Scientist: The target is uracil-DNA glycosylase from an Actinomycetes bacterium: MLFSSMHQSWQELLEPARELLAEIENQLVFDSEITPTKPSIMRAFEQPVDSIKVLVIGQDPYPTFGVACGLAFAVAASHKLPQSLKNLMKELAFDIPSATNQGDLVRWGGQGVMLLNSALTTQVAKPGSHAKIWAGFTKLVIEALDKKLSGNLVCLSLGEHAKKLSTAITLGEVIQATHPSPLSANRGFFGSKIYSRVNQALVTKSIAPIDWSC

The starting binder is a nanobody, numbered sequentially along its chain: QVQLVESGGGLAKPGGSLRLSCVATGTISPDDDVGWYRQAPGKDRELVAEILIGGDISYADSVKGRFTISRDDAKNAVYLQMSDLKSEDTAVYYCNIFLNDGDSDDEEDNFYWGQGTRVTVSS

The two are predicted to dock like this:
Amino acid sequence: MLFSSMHQSWQELLEPARELLAEIENQLVFDSEITPTKPSIMRAFEQPVDSIKVLVIGQDPYPTFGVACGLAFAVAASHKLPQSLKNLMKELAFDIPSATNQGDLVRWGGQGVMLLNSALTTQVAKPGSHAKIWAGFTKLVIEALDKKLSGNLVCLSLGEHAKKLSTAITLGEVIQATHPSPLSANRGFFGSKIYSRVNQALVTKSIAPIDWSC
Amino acid sequence: QVQLVESGGGLAKPGGSLRLSCVATGTISPDDDVGWYRQAPGKDRELVAEILIGGDISYADSVKGRFTISRDDAKNAVYLQMSDLKSEDTAVYYCNIFLNDGDSDDEEDNFYWGQGTRVTVSS
């Protein structure tokens, strides 16, 4: 069950959403036409709620089978980096030259960075196909996290979809930039210094900064 | 190599509708970025609408609520549904695709542009 695959602290926080998640799960067909695979769907919820310092909002899992790994922007191990992720690494190298930038975003999870898509599944080759199914649940997650952390949260909002969803953050701090995709990155993503800006916001809150090396 | 062919342009009256199509000669992946740009006479090319990897969709402020971008990967096609057309929408419209899983490490080699389709909105 998707609910029980979450870390216990998330199960406690999201108990009011248990039935909603069960209804979503009943609408899904777990076969080769859904991505990510079932063991990875709730991967963003595998770390304790209280360990989270930063929320990064994505929209859909990568719709090509085998690419999505359950974390926004991240790709499955050994998969070639898509250009959006290469652009994230290029900005990391610019912003924090001492950080490694190999694109292993799983390392960020260990630093308290939650990489949350607003739709946790999609049909293979059909981006957006599950957006409506997940919208209510992921909004509740963002609201619950913001309230639970009592403003000790920094939300990194990249692009128009994340900008809209980040309005649900009322206690934490939101840092906005343009989406890193090639079509948009030159319109405000490159040079945005999002990594050091997040770290400055964390330091202002007396929270240890992220080691962004990946 | 991918070649892009736009169609669906033409003459429209203010308040009218047109649907632009862009068909690729090669397979486009659902992970590829797709977009529409336009260039009015005497102006720089500007973004109209885009669908980015991960599903992010954005529109120029001037077309929000009137234009809708979509894609049909089974047909290797990208569409722009234009409604409530205005004279300022007169431009050549270009389809643009970036192959996120393209063969070249040189980023510029993975961008593809169509030759454009003209839209004229006049009373």
């Amino acid at each position: 069950m998707l609910f029980s695959s979450m870390h216990q602290s998330w199960q406690e926080l999201l108990e009011p959403a248990r039935e909603l998640l069960a209804e979503i799960e009943n609408q899904l067909v777990f076969d080769s036409e859904i991505t990510p695979t079932k063991p990875s769907i709730m991967r963003a919820f595998e770390q304790p709620v209280d360990s989270i310092k930063v929320l990064v909002i994505g929209q859909d899992p990568y719709p090509t089978f085998g690419v999505a790994c359950g974390l926004a922007f991240a790709v499955a191990a050994s998969h070639k980096l898509p250009q959006s992720l290469k652009n994230l690494m290029k900005e990391l190298a610019f912003d924090i030259p001492s950080a490694t930038n190999q694109g292993d975003l799983v390392r960020w999870g260990g630093q308290g960075v939650m990489l949350l898509n607003s739709a946790l599944t999609t049909q293979v080759a059909k981006p957006g196909s599950h957006a409506k199914i997940w919208a209510g649940f992921t909004k509740l997650v963002i609201e619950a996290l913001d309230k639970k952390l009592s403003g000790n949260l920094v939300c990194l909002s990249l692009g128009e979809h994340a900008k809209k969803l980040s309005t649900a953050i009322t206690l934490g701090e939101v840092i906005q930039a343009t989406h890193p995709s090639p079509l948009s990155a030159n319109r405000g993503f490159f040079g945005s210094k999002i990594y050091s800006r997040v770290n400055q916001a964390l330091v202002t809150k007396s929270i240890a900064p992220i080691d962004w090396s990946c | 190599q991918v070649q892009l062919v736009e169609s669906g342009g033409g003459l429209a009256k203010p308040g009218g509708s047109l649907r632009l199509s862009c068909v690729a000669t090669g397979t486009i992946s659902p992970d590829d970025d797709v977009g529409w740009y336009r260039q009015a006479p005497g102006k720089d090319r500007e973004l109209v609408a885009e669908i980015l990897i991960g599903g992010d969709i954005s529109y120029a402020d001037s077309v929000k609520g009137r234009f809708t971008i979509s894609r049909d990967d089974a047909k290797n096609a990208v569409y722009l549904q234009m409604s409530d057309l205005k004279s300022e929408d007169t431009a050549v419209y270009y389809c643009n695709i970036f192959l996120n899983d393209g063969d070249s490490d040189d980023e510029e080699d993975n961008f593809y542009w169509g030759q454009g389709t003209r839209v004229t909105v006049s009373s």

Colleague: Every structure and binding outcome here is computed, and none is measured.

Scientist: Is binding preserved in the variant combining D33E in CDR1 and E107V in CDR3?

Colleague: Preserved and improved, the predictions say. The longer Glu33 keeps the hydrogen bond to target Ser181 and the contact with Leu183, and also reaches Pro182. Val107 still rests against target Gln83 but gives up a salt bridge to Lys90. Neither swap can be credited alone, and both enter the template, the best design so far.

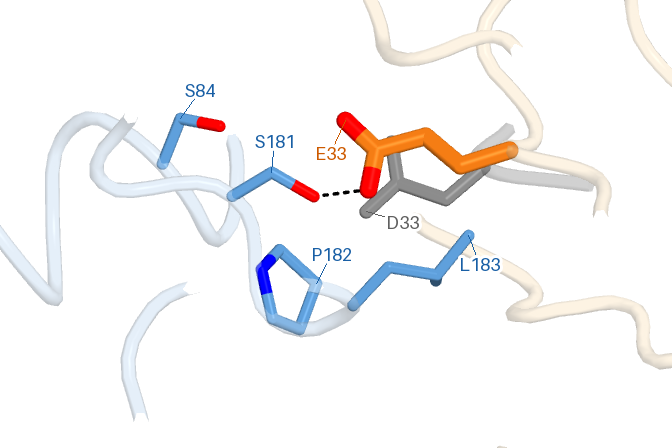
D33E near target Ser181, Pro182 and Leu183, with the old side chain gray, the new one orange and target residues blue. Throughout, dashed lines are the polar contacts of just the one model drawn; the text goes by what most predictions agree on, which may be fewer bonds.

Scientist: True or false: G55A in CDR2 would cost some binding.

Colleague: False; it gains predicted binding and joins the template. The backbone hydrogen bond to target Gln59 survives, and the added methyl meets target Pro127, probably a useful nonpolar contact.

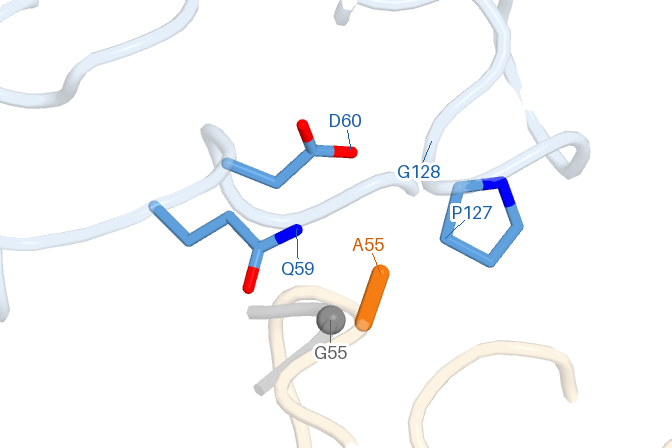
G55A beside target Gln59, Asp60 and Pro127.

Scientist: Does F111H in CDR3 improve binding, or is it a liability?

Colleague: It's a large predicted liability. Phe111 lies against target Pro182 and Leu183, whereas histidine keeps only Pro182, and binder Phe98 loses Leu183 too. A smaller, more polar ring seems to cover this hydrophobic patch poorly.

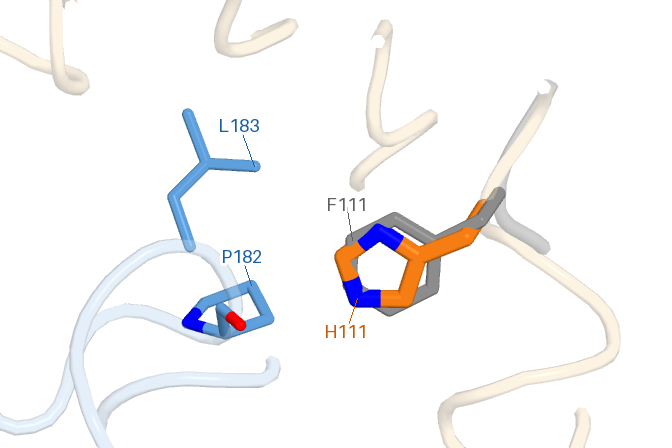
F111H beside target Pro182 and Leu183.

Scientist: How would you characterise the impact of P30I, in CDR1, on the bound state?

Colleague: The modelled bound state is strongly destabilised. Isoleucine keeps proline's contacts with target Pro63 and Ala125 and adds Pro127, so contacts don't explain it. Proline's rigidity may help shape the loop.

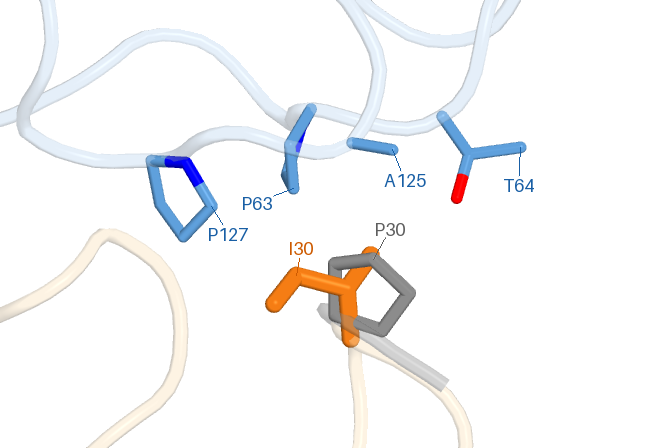
P30I among target Pro63, Ala125 and Pro127.

Scientist: Does the variant with F98I in CDR3 bind more tightly than the template?

Colleague: No; predicted binding is far weaker. Phe98 touches target Gln83, Pro182 and Leu183, but with isoleucine no reliable binding arrangement emerges. The broad aromatic ring may be needed to span those residues.

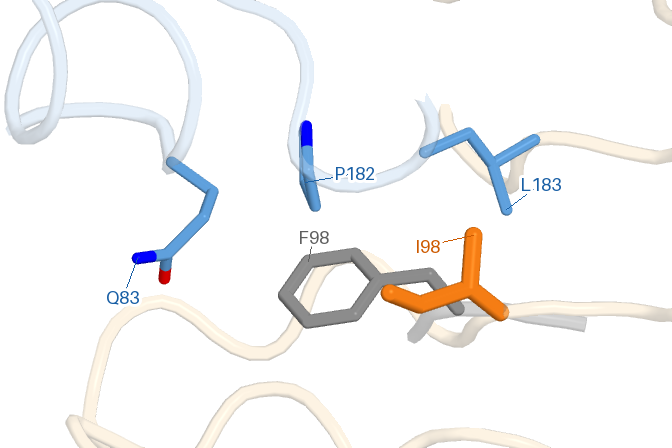
F98I near target Gln83, Pro182 and Leu183.

Scientist: Is binding preserved with D31M in CDR1?

Colleague: No, it's predicted to fall sharply. Asp31 hydrogen-bonds to target Thr64, while methionine finds no lasting partner. Binder Pro30 also leaves target Pro63 and Ala125, and binder Lys64 loses its salt bridge to target Glu160. New contacts from binder Glu33 and Asp56 apparently cannot compensate.

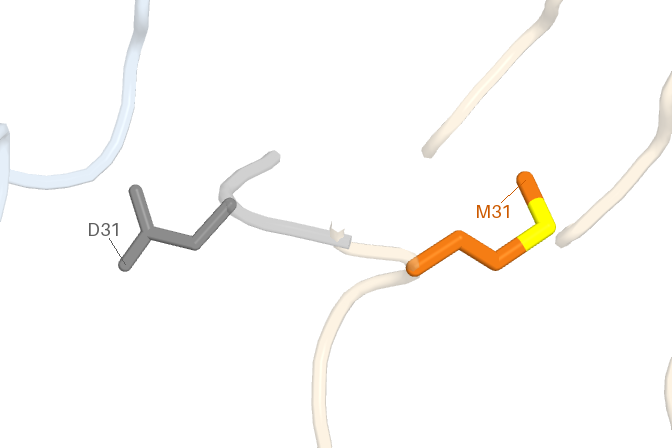
D31M, with the old binder laid onto the new pose and no target residue close enough to draw.

Scientist: True or false: F111D would cost some binding.

Colleague: True, much of the predicted binding is lost. The binder can no longer be placed with confidence. Where phenylalanine covers target Pro182 and Leu183, a short, charged side chain is presumably a poor match.

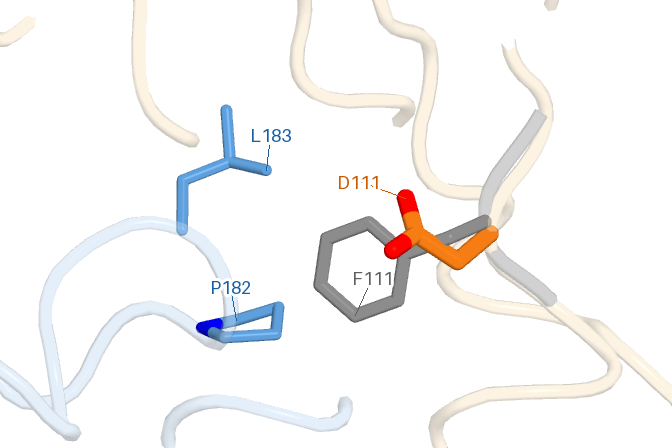
F111D with target Pro182 and Leu183.

Scientist: Is F111Y an improvement or a liability?

Colleague: A predicted liability, though milder than aspartate. Tyrosine retains both contacts, with target Pro182 and Leu183, and adds a hydrogen bond to the Pro182 backbone. That leaves the decline unexplained, unless the hydroxyl costs more to take out of water than it repays.

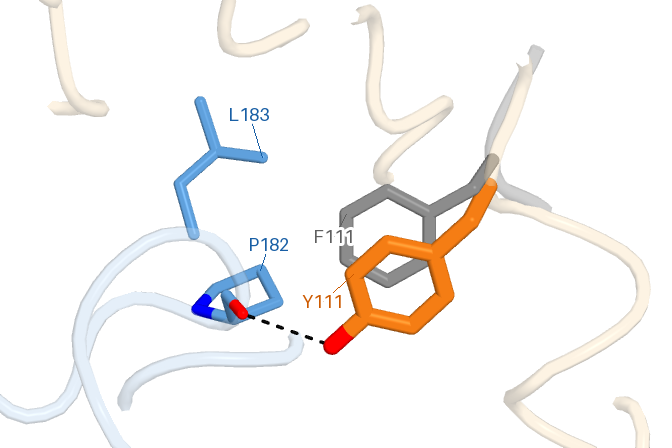
F111Y against target Pro182 and Leu183.

Scientist: What does G54N in CDR2 do to the bound state?

Colleague: It's predicted to destabilise it. Gly54 only grazes target Gln59 and Asp60, while asparagine makes a backbone-to-backbone hydrogen bond with Asp60 and also bonds to target His179. However, binder Phe98 loses target Leu183, so fitting the larger residue may disturb packing elsewhere.

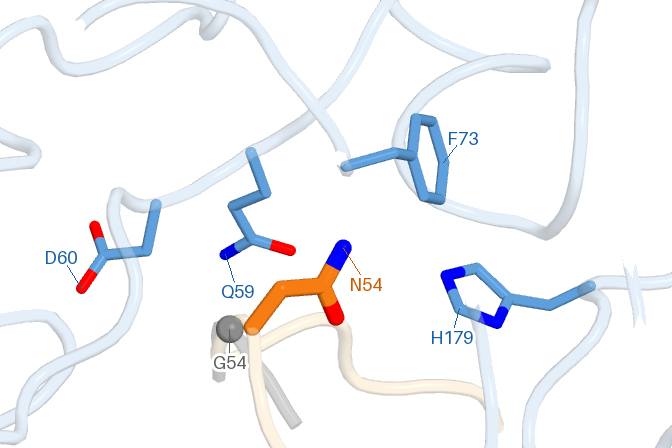
G54N among target Gln59, Asp60 and His179.

Scientist: Does the variant with S58E in CDR2 bind more tightly than the template?

Colleague: Yes, it's predicted to, and it becomes the template. Ser58 sits against target Glu160, whereas glutamate forms a salt bridge with target Arg187. That charge pairing plausibly outweighs the lost backbone hydrogen bond from binder Ala55 to target Gln59.

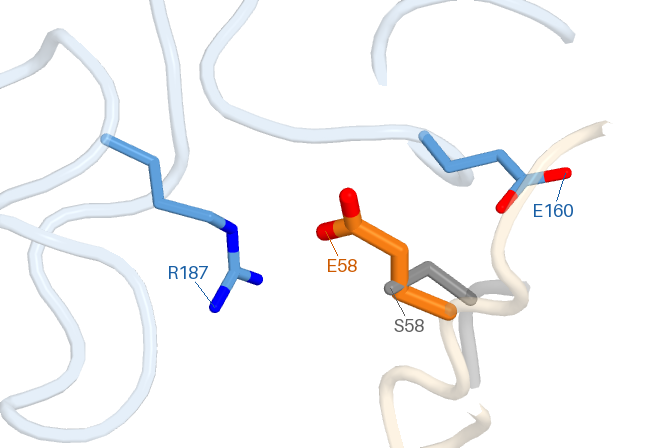
S58E near target Glu160 and Arg187.

Scientist: On this template, is binding preserved with F111H?

Colleague: No, predicted binding is reduced. Histidine only brushes target Pro182 and Leu183, which phenylalanine covers, and binder Phe98 again loses Leu183. The patch still seems to prefer a nonpolar ring.

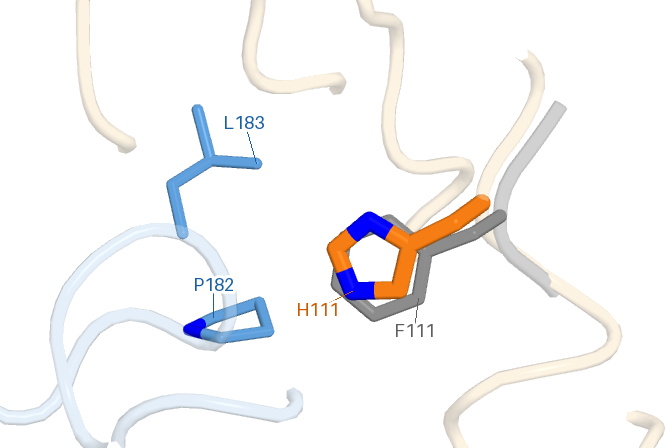
F111H next to target Pro182 and Leu183.

Scientist: True or false: F111R would cost some binding.

Colleague: True, and the computed loss is large. Arginine hydrogen-bonds to the backbone of target Pro182 but gives up the ring's packing against Pro182 and Leu183, and binder Phe98 also loses Leu183. A polar bond appears to be no substitute for that packing.

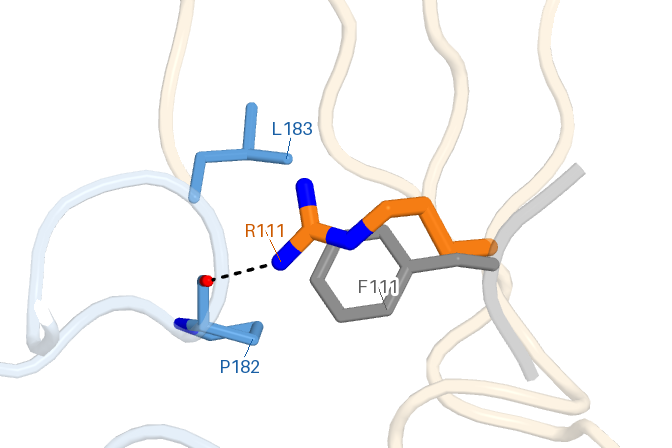
F111R beside target Pro182 and Leu183.

Scientist: Does L52T in CDR2 improve binding, or is it a liability?

Colleague: It improves predicted binding and joins the template. Threonine keeps target His179 and Ser181 but releases Leu183, which now meets the binder's framework residues Tyr37 and Leu47. Leu47 also reaches target Ser184. In exchange, binder Glu33 loses target Ser181 and Leu183, and Tyr37 loses its hydrogen bond to target Arg187. The smaller side chain may let the framework settle closer.

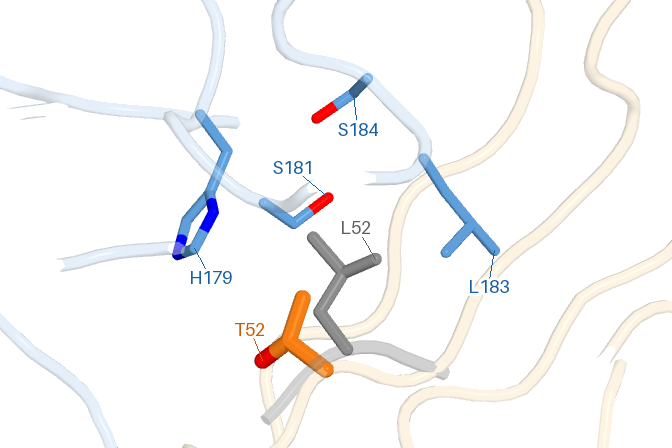
L52T among target His179, Ser181, Leu183 and Ser184.

Scientist: How would you characterise the impact of D56E in CDR2?

Colleague: The modelled bound state is about as stable as before, so the template keeps Asp56. Both acids touch and hydrogen-bond to target His179. Glutamate's extra reach to target Gln59 and His161 brings no evident benefit.

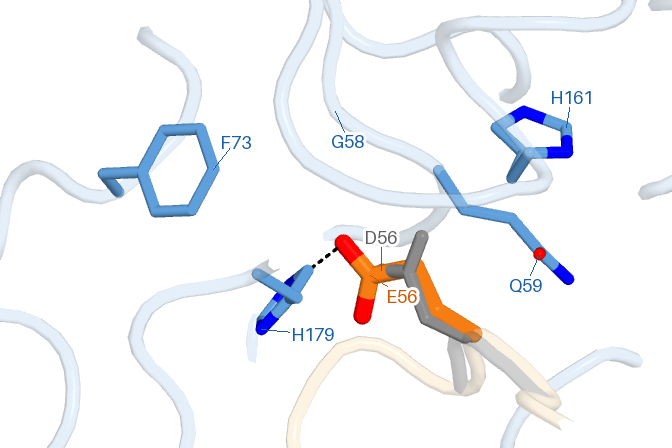
D56E near target Gln59, His161 and His179.

Scientist: Does the T52I variant bind more tightly than the template?

Colleague: No; it's expected to bind far more weakly. Isoleucine keeps target His179 and Ser181 and regains Leu183. Binder Glu33 recovers its lost contacts, and binder Glu50 pairs with target Arg187. But the packing of binder Tyr37 and Leu47 around target Leu183 and Ser184 disappears, again suggesting that bulk here holds the framework away.

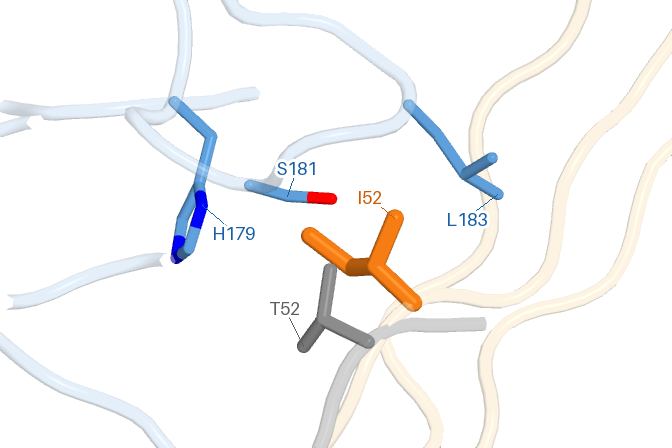
T52I beside target His179, Ser181 and Leu183.

Scientist: Is binding preserved in the D31V variant?

Colleague: No, predicted binding is greatly reduced. Valine loses the hydrogen bond to target Thr64 and only skims it and Pro63. Binder Tyr37 and Leu47 lose their packing against target Leu183, although binder Glu33 and Asp56 gain contacts. As with methionine, a nonpolar side chain seems to remove an anchor.

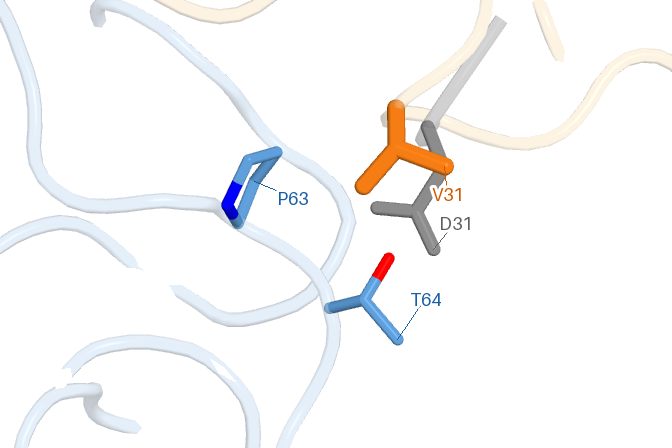
D31V near target Pro63 and Thr64.

Scientist: True or false: E33V would cost some binding.

Colleague: True, the predicted loss is large, and no dependable pose is found. Glu33's only contact in the template is with target Pro182, which hardly explains so much. Since aspartate also supports a complex, the site may prefer an acidic or polar residue.

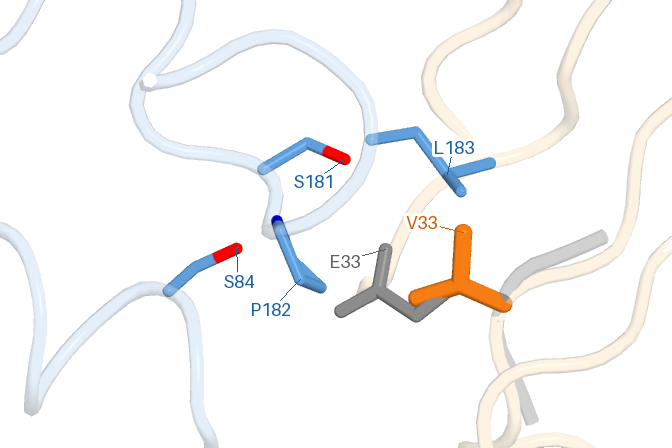
E33V with target Ser181, Pro182 and Leu183.

Scientist: Which design comes out best overall?

Colleague: The one carrying D33E, L52T, G55A, S58E and E107V. Its predicted binding is far better than the starting design's, and its interface is modelled with confidence.

Its sequence is: QVQLVESGGGLAKPGGSLRLSCVATGTISPDDEVGWYRQAPGKDRELVAEITIGADIEYADSVKGRFTISRDDAKNAVYLQMSDLKSEDTAVYYCNIFLNDGDSDDVEDNFYWGQGTRVTVSS

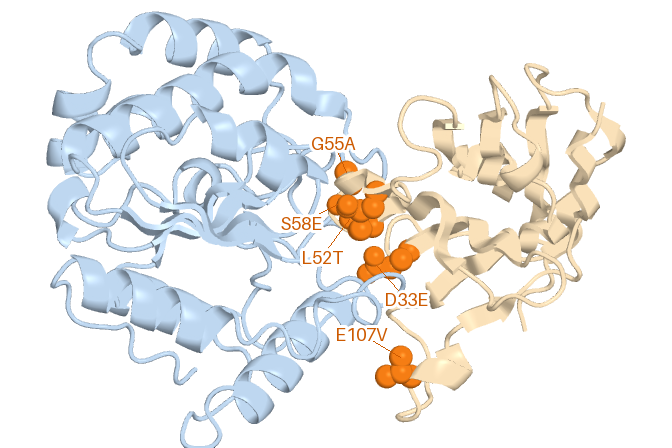
The final complex, with the target pale blue, the binder pale orange and side chains that differ from the start as orange spheres.

Scientist: So what does this target want from a binder?

Colleague: The predictions favor nonpolar cover over target Pro182 and Leu183, supplied by binder Phe98 and Phe111, with a small Thr52 that seems to admit framework Tyr37 and Leu47. In CDR1, they favor Pro30 against target Pro63 and Ala125, Asp31 bonded to target Thr64, and glutamate over valine at 33. The gain from Glu33 cannot be separated from that of Val107.

In CDR2, they favor glycine at 54, alanine at 55, either acid at 56 facing target His179, and glutamate at 58. In the final model Glu58 lies by target Gly159 and Glu160, bonding to the latter's backbone despite their like charges, so its earlier salt bridge may not be essential.

They disfavor polar or charged replacements for Phe111, isoleucine at 30, 52 or 98, and nonpolar residues at 31. Added contacts alone are a poor guide, since several swaps gain them while predicted binding falls.